Scientist: Which surface does this nanobody cover on Prp, the ribosomal processing cysteine protease from Clostridium? Here are the sequences, each numbered sequentially rather than by an antibody scheme.

Target: MIEAIFKKKNENIVSFKIEGHAGFDEYNKDIVCSAVSAISQTTLIGILEVLNIHAEYRIVDGFLSLSIEEKTMEDIKSCQVLLHTMLLGLRSMEQGYRDYINVREEEV

Starting binder: QLQLVESGGGLVQAGGSMRLSCAASGSISNDAMGWHRQAPGKQRELVAAIILTITDYDDSVKGRFTISRDNTKNTVYLQMNSLKVEDTAVYYCARYDIGDGEAPYWGQGTQVTVSS

Folding the sequences together gives this model.
Amino acid sequence: MIEAIFKKKNENIVSFKIEGHAGFDEYNKDIVCSAVSAISQTTLIGILEVLNIHAEYRIVDGFLSLSIEEKTMEDIKSCQVLLHTMLLGLRSMEQGYRDYINVREEEV
Amino acid sequence: QLQLVESGGGLVQAGGSMRLSCAASGSISNDAMGWHRQAPGKQRELVAAIILTITDYDDSVKGRFTISRDNTKNTVYLQMNSLKVEDTAVYYCARYDIGDGEAPYWGQGTQVTVSS
């Protein structure tokens, strides 16, 4: 099962982490892996290259993680459209593929 | 099945430079790719990774090593500058499957030896 973990301060998402694996069914595994990859990579590019925010990130340590927790409130707020869109996109995947992906929101 | 073949290793003096290549048998344009190394008596460790245009480096090589890719050639590169004896290792190319907790796809490895 893929675990997608979003950490929040009040209404603001300040980090995400994608870890684990989609499971044993190769057909649905490919669908879920492809969707998670596209959504998470697009969000990462949006923050780092479009917004030019120097977030902390890791590519292979747990698969993919990004944090803006130590950034200014201005930077954090500028990322919220991207981060909330990612969250809702992965929630939509979870509804269709509950055995393959679990989305969690954690207050920090 | 995807195959990864490393090349470019060899003997180099400390302070020197070397470029490693990893040729893939198929498209890698959307893959997370990386280089790992294993020194004698040590565990295999991440050196550098790339996904699309985003790069990540181990702190020990940051500023000295550069990962890049040429998707038209299905090839990943590791440019290694200011080489140190501590960089001596077998270097492995890797492809990471997103959402797969199993081991990456590995190449066969290429030896890099840095002499003082």

Colleague: It covers a target strand around Tyr57 to Val60, the helix bearing Gln41 and Glu49, and a patch near Lys29. The binder's CDR2 meets the strand and helix, while CDR3 reaches toward that lysine. All structures and outcomes here are computed predictions, with none measured in an experiment. Edits enter the working design only when they bring a predicted gain.

Scientist: Round 1 combines p.Tyr57Leu and p.Ile98Met. Binder Tyr57 has no steady target partner, and Ile98 rests against target Phe63. What happens?

Colleague: A predicted loss. The variant cannot be placed reliably on the target, so contacts don't explain it.

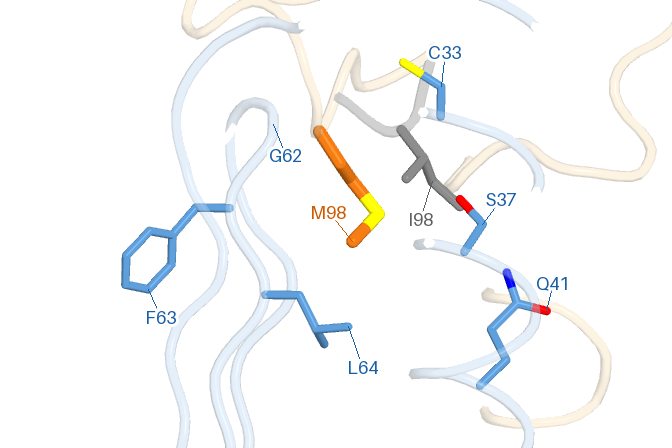
The p.Ile98Met edit, with the old side chain gray, the new one orange and target residues, including Ser37, Phe63 and Leu64, blue. Here and below, any dashes link polar atoms that lie close in one sampled model; the text follows the consensus of the predictions, so the two can differ.

Scientist: Round 2 tries p.Asp100Ser and p.Gly101His in CDR3. The aspartate forms a salt bridge with target Lys29, and the glycine grazes target Gly20 and His21.

Colleague: The pair gives a predicted loss, with an uncertain binding position. Removing the charge or crowding the glycine's space could each be responsible.

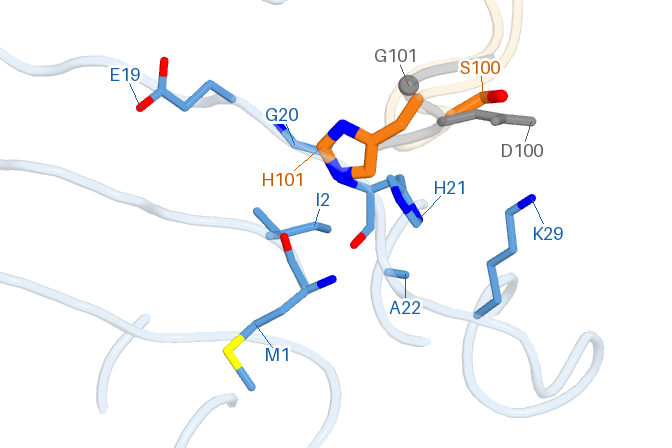
The p.Asp100Ser and p.Gly101His variant laid onto the earlier pose, near target Gly20, His21 and Lys29.

Scientist: Round 3 makes p.Ile51Ser and p.Asp56Thr in CDR2. Binder Ile51 contacts target Gln41 and Ile59. Binder Asp56 lies against target Arg58 and Ile59, with a salt bridge to the first and a hydrogen bond to the second's backbone.

Colleague: That is a predicted loss. No dependable new contacts emerge, though giving up both a hydrophobic side chain and a charge may be costly.

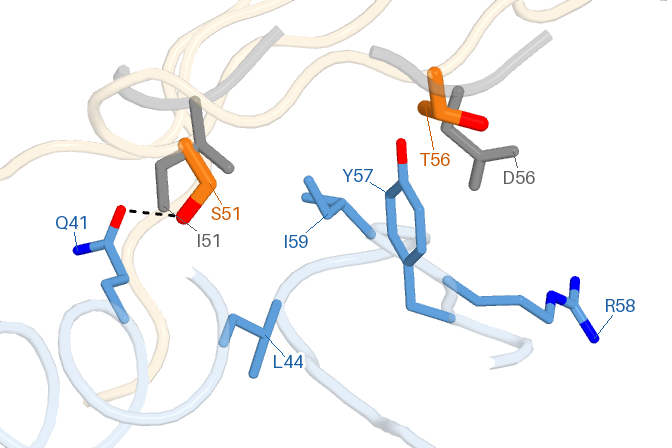
The p.Ile51Ser and p.Asp56Thr edits beside target Gln41, Arg58 and Ile59.

Scientist: What about p.Asp56Thr alone in round 4, replacing that same partner of target Arg58 and Ile59?

Colleague: It brings a predicted loss by itself. The pose is unresolved, but neutral, branched threonine probably cannot reproduce aspartate's interactions with the strand.

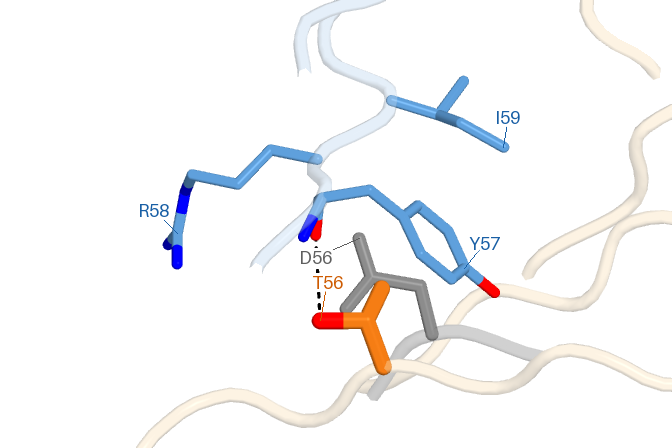
The p.Asp56Thr edit with target Tyr57, Arg58 and Ile59.

Scientist: Round 5 pairs p.Gly99Phe with p.Asp100Gln. The glycine lightly brushes target Ile2, Gly20 to Ala22 and Cys33, while the aspartate pairs with target Lys29.

Colleague: The prediction is a loss, without a trustworthy arrangement. A ring may not fit where glycine sits, and glutamine cannot form a salt bridge, but the effects aren't separated.

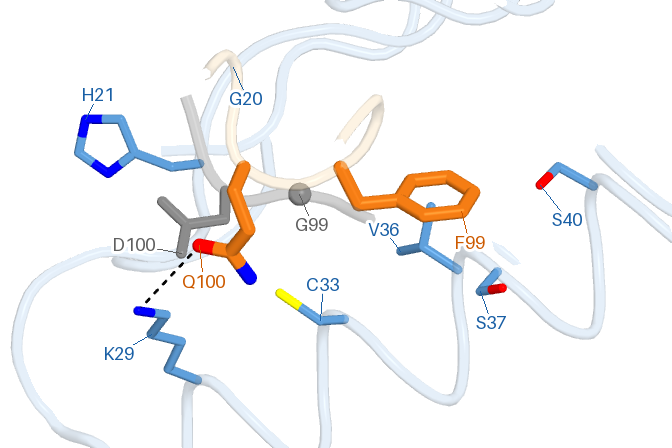
The p.Gly99Phe and p.Asp100Gln edits near target His21, Lys29 and Cys33.

Scientist: Round 6 introduces p.Thr55Phe and p.Ile98Trp. Binder Thr55 has a backbone hydrogen bond to target Tyr57, and Ile98 meets target Phe63.

Colleague: Together they produce a predicted loss. Either aromatic side chain might be too bulky, although the placement is too doubtful to tell.

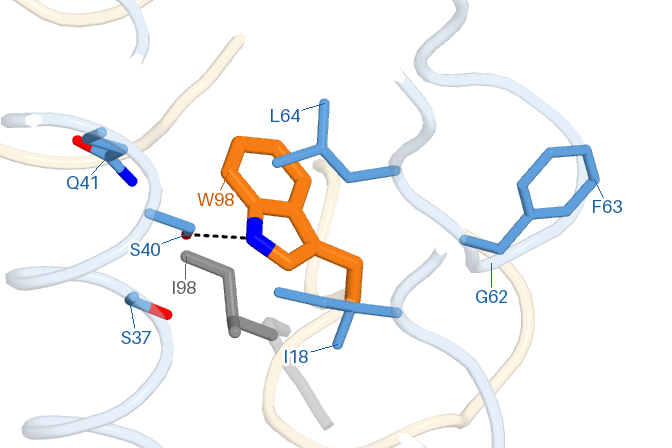
The p.Ile98Trp edit among target Ile18, Ser37, Phe63 and Leu64.

Scientist: In round 7, p.Asp56Trp replaces the partner of target Arg58 and Ile59, and p.Gly101Thr replaces the glycine skimming target Gly20 and His21.

Colleague: A loss is predicted, and the binder finds no clear position. Both edits add bulk and one removes a charge, any of which could matter.

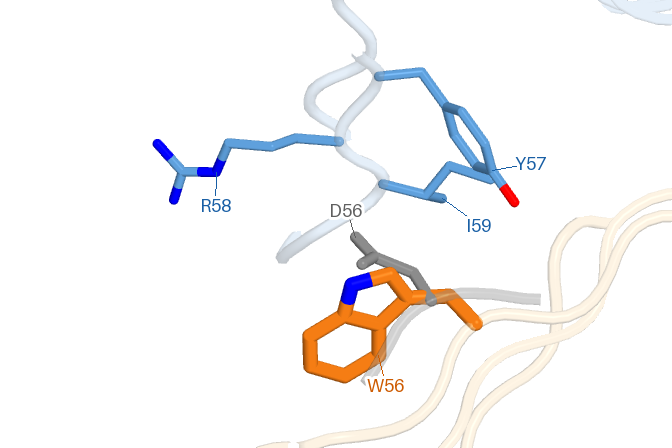
The p.Asp56Trp edit beside target Tyr57, Arg58 and Ile59.

Scientist: Round 8 is p.Ile54Leu. This CDR2 isoleucine nestles against target Leu48, Glu49 and Tyr57. How does its isomer fare?

Colleague: It comes out as a predicted loss. Its contacts are uncertain, but since both residues are similarly hydrophobic, the position of the branch probably matters, for packing or for backbone shape.

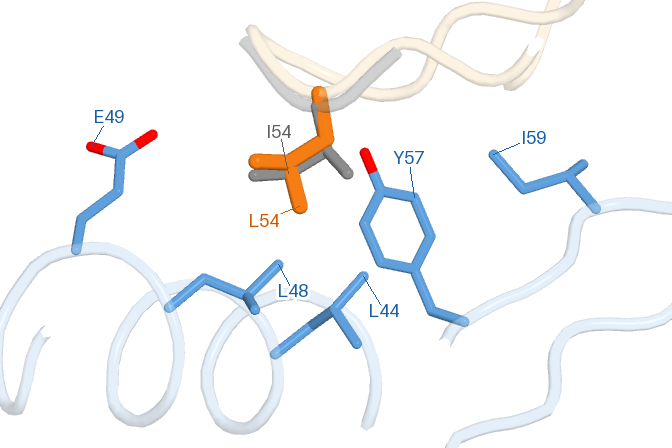
The p.Ile54Leu edit near target Leu48, Glu49 and Tyr57.

Scientist: Round 9 joins p.Tyr57Ser, at a binder position without lasting target contact, to p.Asp100Gly, at the partner of target Lys29.

Colleague: The result is a predicted loss with no settled pose. The missing salt bridge or a looser CDR3 might contribute, as might the tyrosine's removal.

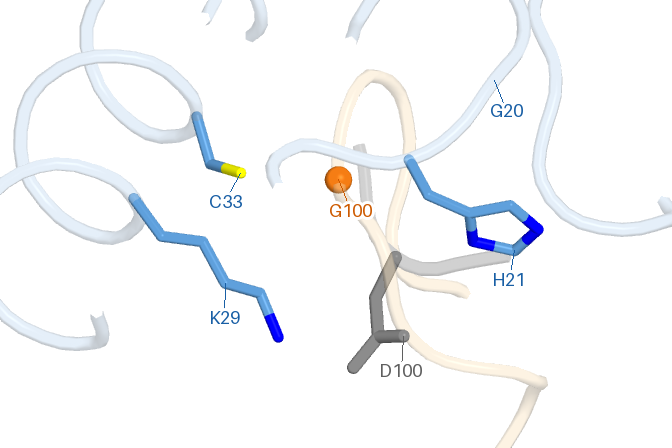
The p.Asp100Gly edit with target Gly20, His21, Lys29 and Cys33.

Scientist: Round 10 tests p.Ala49Ile and p.Asp56Glu. Both old CDR2 residues touch target Ile59, and the aspartate also pairs with target Arg58.

Colleague: They yield a predicted loss, despite keeping the charge. The geometry is unreliable, so I can only suggest that glutamate is too long or isoleucine crowds the strand.

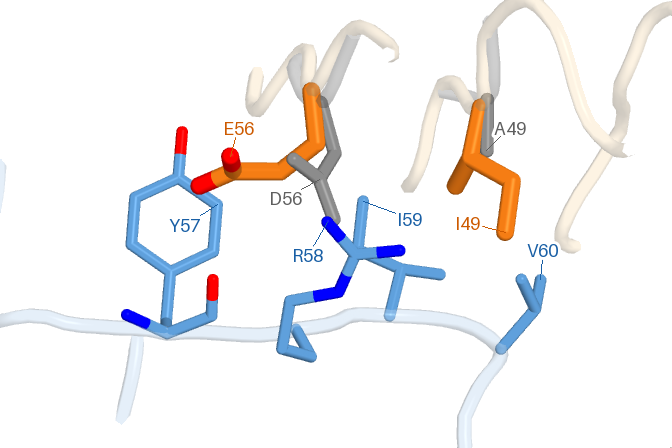
The p.Ala49Ile and p.Asp56Glu variant laid onto the earlier pose, beside target Tyr57 to Val60.

Scientist: Round 11 makes only p.Tyr57His, at the CDR2 tyrosine that has no regular target partner.

Colleague: This is a predicted loss, and the placement becomes uncertain. Contacts offer no explanation, though the tyrosine may support the nanobody's own structure.

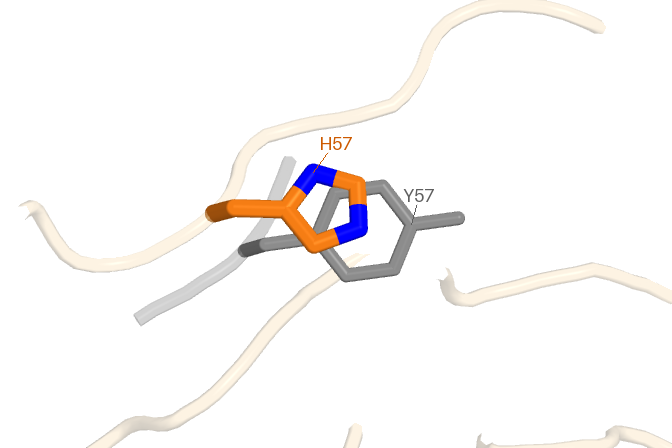
The p.Tyr57His edit, with no target residue close enough to draw.

Scientist: Round 12 is p.Tyr96Trp, in CDR3, where the tyrosine leans on target Val60.

Colleague: A large predicted gain, so it joins the working design. Binder Trp96 lies against target Asp61 and Gly62. Elsewhere in the binder, framework His36 gains a hydrogen bond to target Asp61, Asp97 meets target Cys33, and Ile98 reaches target Ile18. The broader ring probably covers the target loop better and helps seat CDR3.

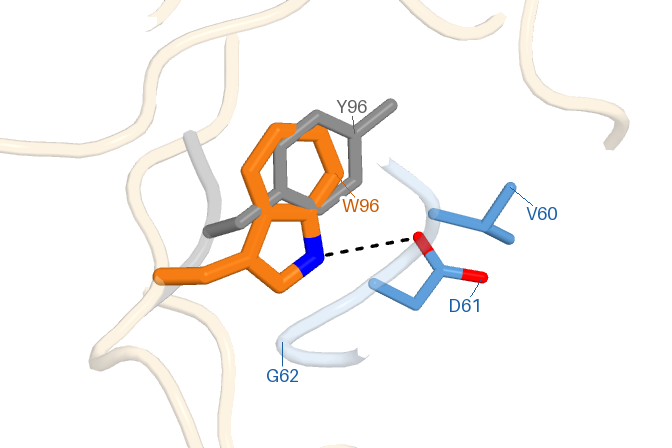
The p.Tyr96Trp edit beside target Val60, Asp61 and Gly62.

Scientist: Round 13 combines p.Leu52Gly and p.Asp97Tyr. The CDR2 leucine contacts target Gln41 and Ile45, and the CDR3 aspartate touches target Cys33.

Colleague: Both are carried forward on a predicted gain. Binder Gly52 makes a backbone hydrogen bond to target Gln41, while Tyr97 rests on target Lys29 and Cys33 and hydrogen-bonds to target Asp30. A neutral ring may suit that acidic neighbour better than another acid, but neither edit is tested alone.

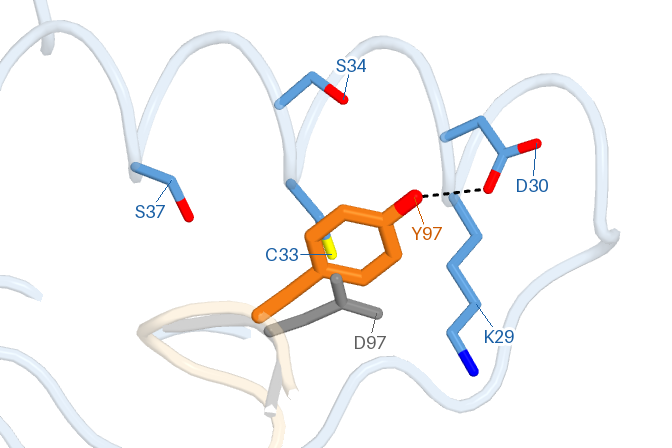
The p.Asp97Tyr edit near target Lys29, Asp30 and Cys33.

Scientist: Round 14 tries p.Asn30Asp and p.Tyr97Arg. The CDR1 asparagine only brushes target Ser37, Ala38 and Gln41, and the tyrosine has the contacts you just described.

Colleague: It amounts to a predicted loss. Binder Asp30 gains a backbone hydrogen bond to target Gln41. Binder Arg97 forms a salt bridge with target Asp30, touches Cys33 and hydrogen-bonds to Ser34. However, binder Trp96 loses a hydrogen bond to target Asp61's backbone, and Ile98 loses its backbone bond to target Ser37. The new interactions may come at the expense of CDR3's overall fit.

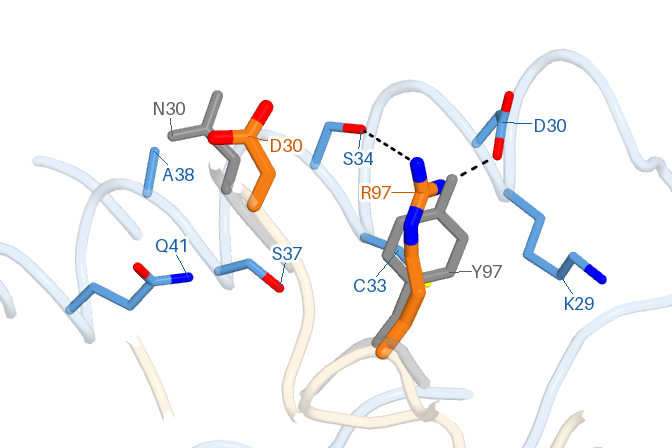
The p.Asn30Asp and p.Tyr97Arg edits with target Asp30, Cys33, Ser34 and Gln41.

Scientist: Round 15 makes p.Gly52Ser and p.Asp56Gly. In the working design, Gly52 bonds to target Gln41, while Asp56 touches target Ile59 and bonds to its backbone.

Colleague: A predicted loss follows. Binder Ser52 contacts target Ile45, but Gly56 holds nothing steadily. Binder Asn30 gains a backbone hydrogen bond to target Gln41, while Ile54 slips off target Glu49 and Ile59. Removing the aspartate plausibly loosens CDR2, though the serine may contribute.

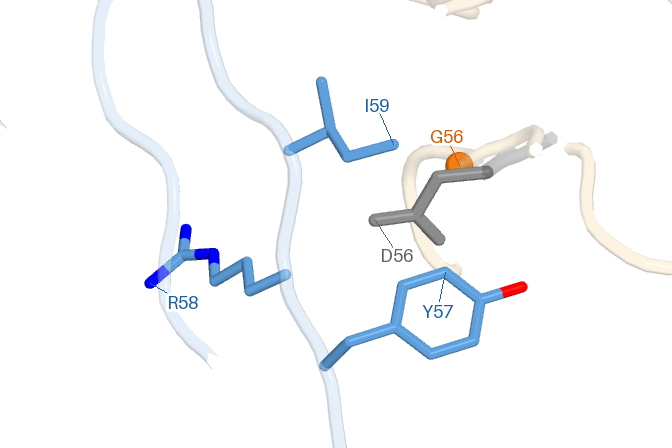
The p.Asp56Gly edit near target Tyr57, Arg58 and Ile59.

Scientist: And p.Asp56Pro in round 16, replacing that same hydrogen-bond partner of target Ile59?

Colleague: Here the predicted loss is large, and no credible pose remains. Proline lacks both the carboxylate and a backbone NH, and it restricts the chain, so it probably disrupts pairing with the target strand.

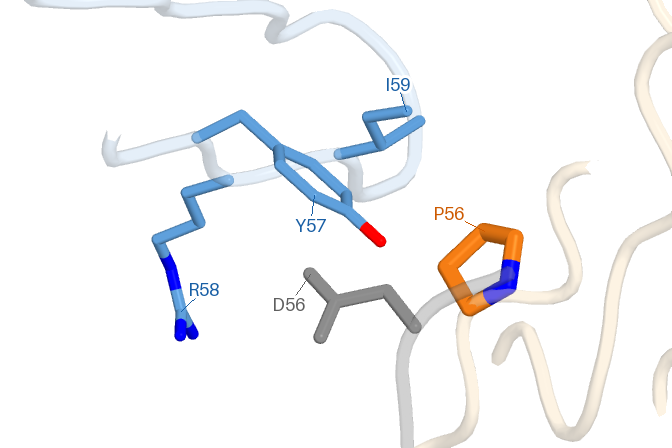
The p.Asp56Pro edit alongside target Tyr57, Arg58 and Ile59.

Scientist: Round 17 pairs p.Ala32Pro in CDR1 with p.Pro104Ile in CDR3. Neither old residue consistently touches the target.

Colleague: The pair earns a predicted gain and enters the working design. Binder Pro32 grazes target Ser37, and Ile104 and His36 pack against target Asp61. Binder Trp96 adds contact with target Val60, and Tyr97 with target Ser34. Lost are the hydrogen bonds from binder Gly52 to target Gln41 and from Trp96 to target Asp61's backbone, plus Ile54's contact with target Ile59. Better packing may outweigh these, though the credit cannot be divided.

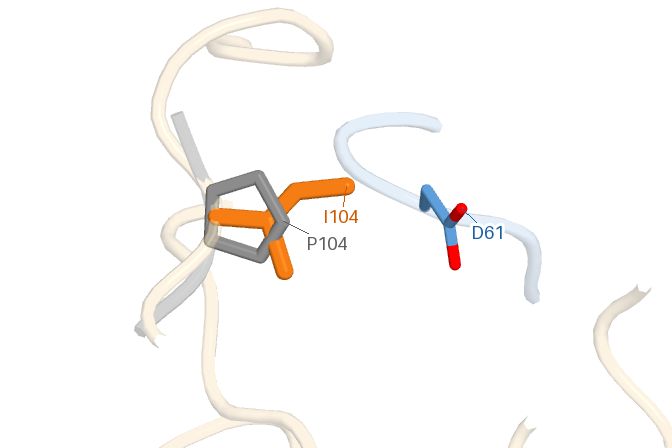
The p.Pro104Ile edit beside target Asp61.

Scientist: Round 18 introduces p.Ile51Met and p.Trp96Glu. The isoleucine meets target Gln41 and Ile59, and the tryptophan covers target Val60 to Gly62.

Colleague: That gives a large predicted loss. Binder Met51 keeps those partners and adds target Leu44, but Glu96 has no stable contact. Binder His36 lets go of target Asp61, and Gly99 loses its backbone bond with target His21. New contacts from binder Asp56 to target Val60, and from binder Tyr57 and Asp59 to target Arg58, don't compensate. Replacing a broad ring with an acid near target Asp61 is a plausible cause, although it isn't isolated.

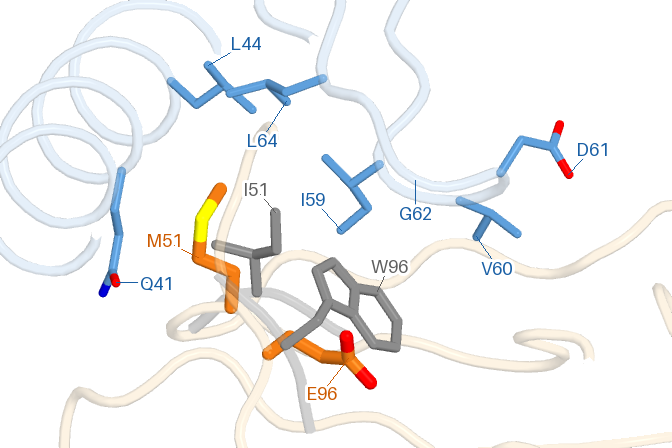
The p.Ile51Met and p.Trp96Glu edits among target Gln41, Leu44 and Ile59 to Gly62.

Scientist: Which design is best overall?

Colleague: The one from round 17, carrying p.Ala32Pro, p.Leu52Gly, p.Tyr96Trp, p.Asp97Tyr and p.Pro104Ile. It shows a large predicted gain over the start, with a confidently modelled interface.

Final binder: QLQLVESGGGLVQAGGSMRLSCAASGSISNDPMGWHRQAPGKQRELVAAIIGTITDYDDSVKGRFTISRDNTKNTVYLQMNSLKVEDTAVYYCARWYIGDGEAIYWGQGTQVTVSS

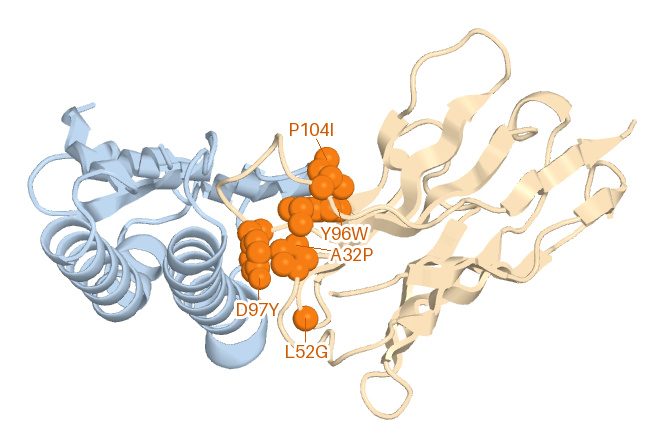
The whole final complex, with the target pale blue, the binder pale orange and side chains that differ from the start as orange spheres.

Scientist: So what does this target want from a binder?

Colleague: The predictions favor a broad aromatic ring, binder Trp96, over target Val60 to Gly62, with binder His36 and Ile104 beside target Asp61. They also favor binder Tyr97 against target Cys33 and Ser34, though Tyr97 and Ile104 each arrive with a companion edit. Further along CDR3, hydrophobic Ile98 meets target Ile18 and Leu64, Gly99 and Gly101 bond to the target's loop backbones, and acidic Asp100 pairs with target Lys29.

In CDR2, they favor keeping small Ala49 and hydrophobic Ile51 against target Ile59, Ile54 between the helix and strand, and the hydrogen bonds of Thr53 and Thr55 to target Glu49 and Tyr57. Binder Asp56 supplies a short acid for target Arg58 and a bond to the strand's backbone.

The clearest things to avoid in the binder are proline or threonine at 56, leucine at 54 and histidine at 57. Paired edits also argue, less directly, against an acid at 96, extra bulk at 99 or 101, and removing the charge at 100.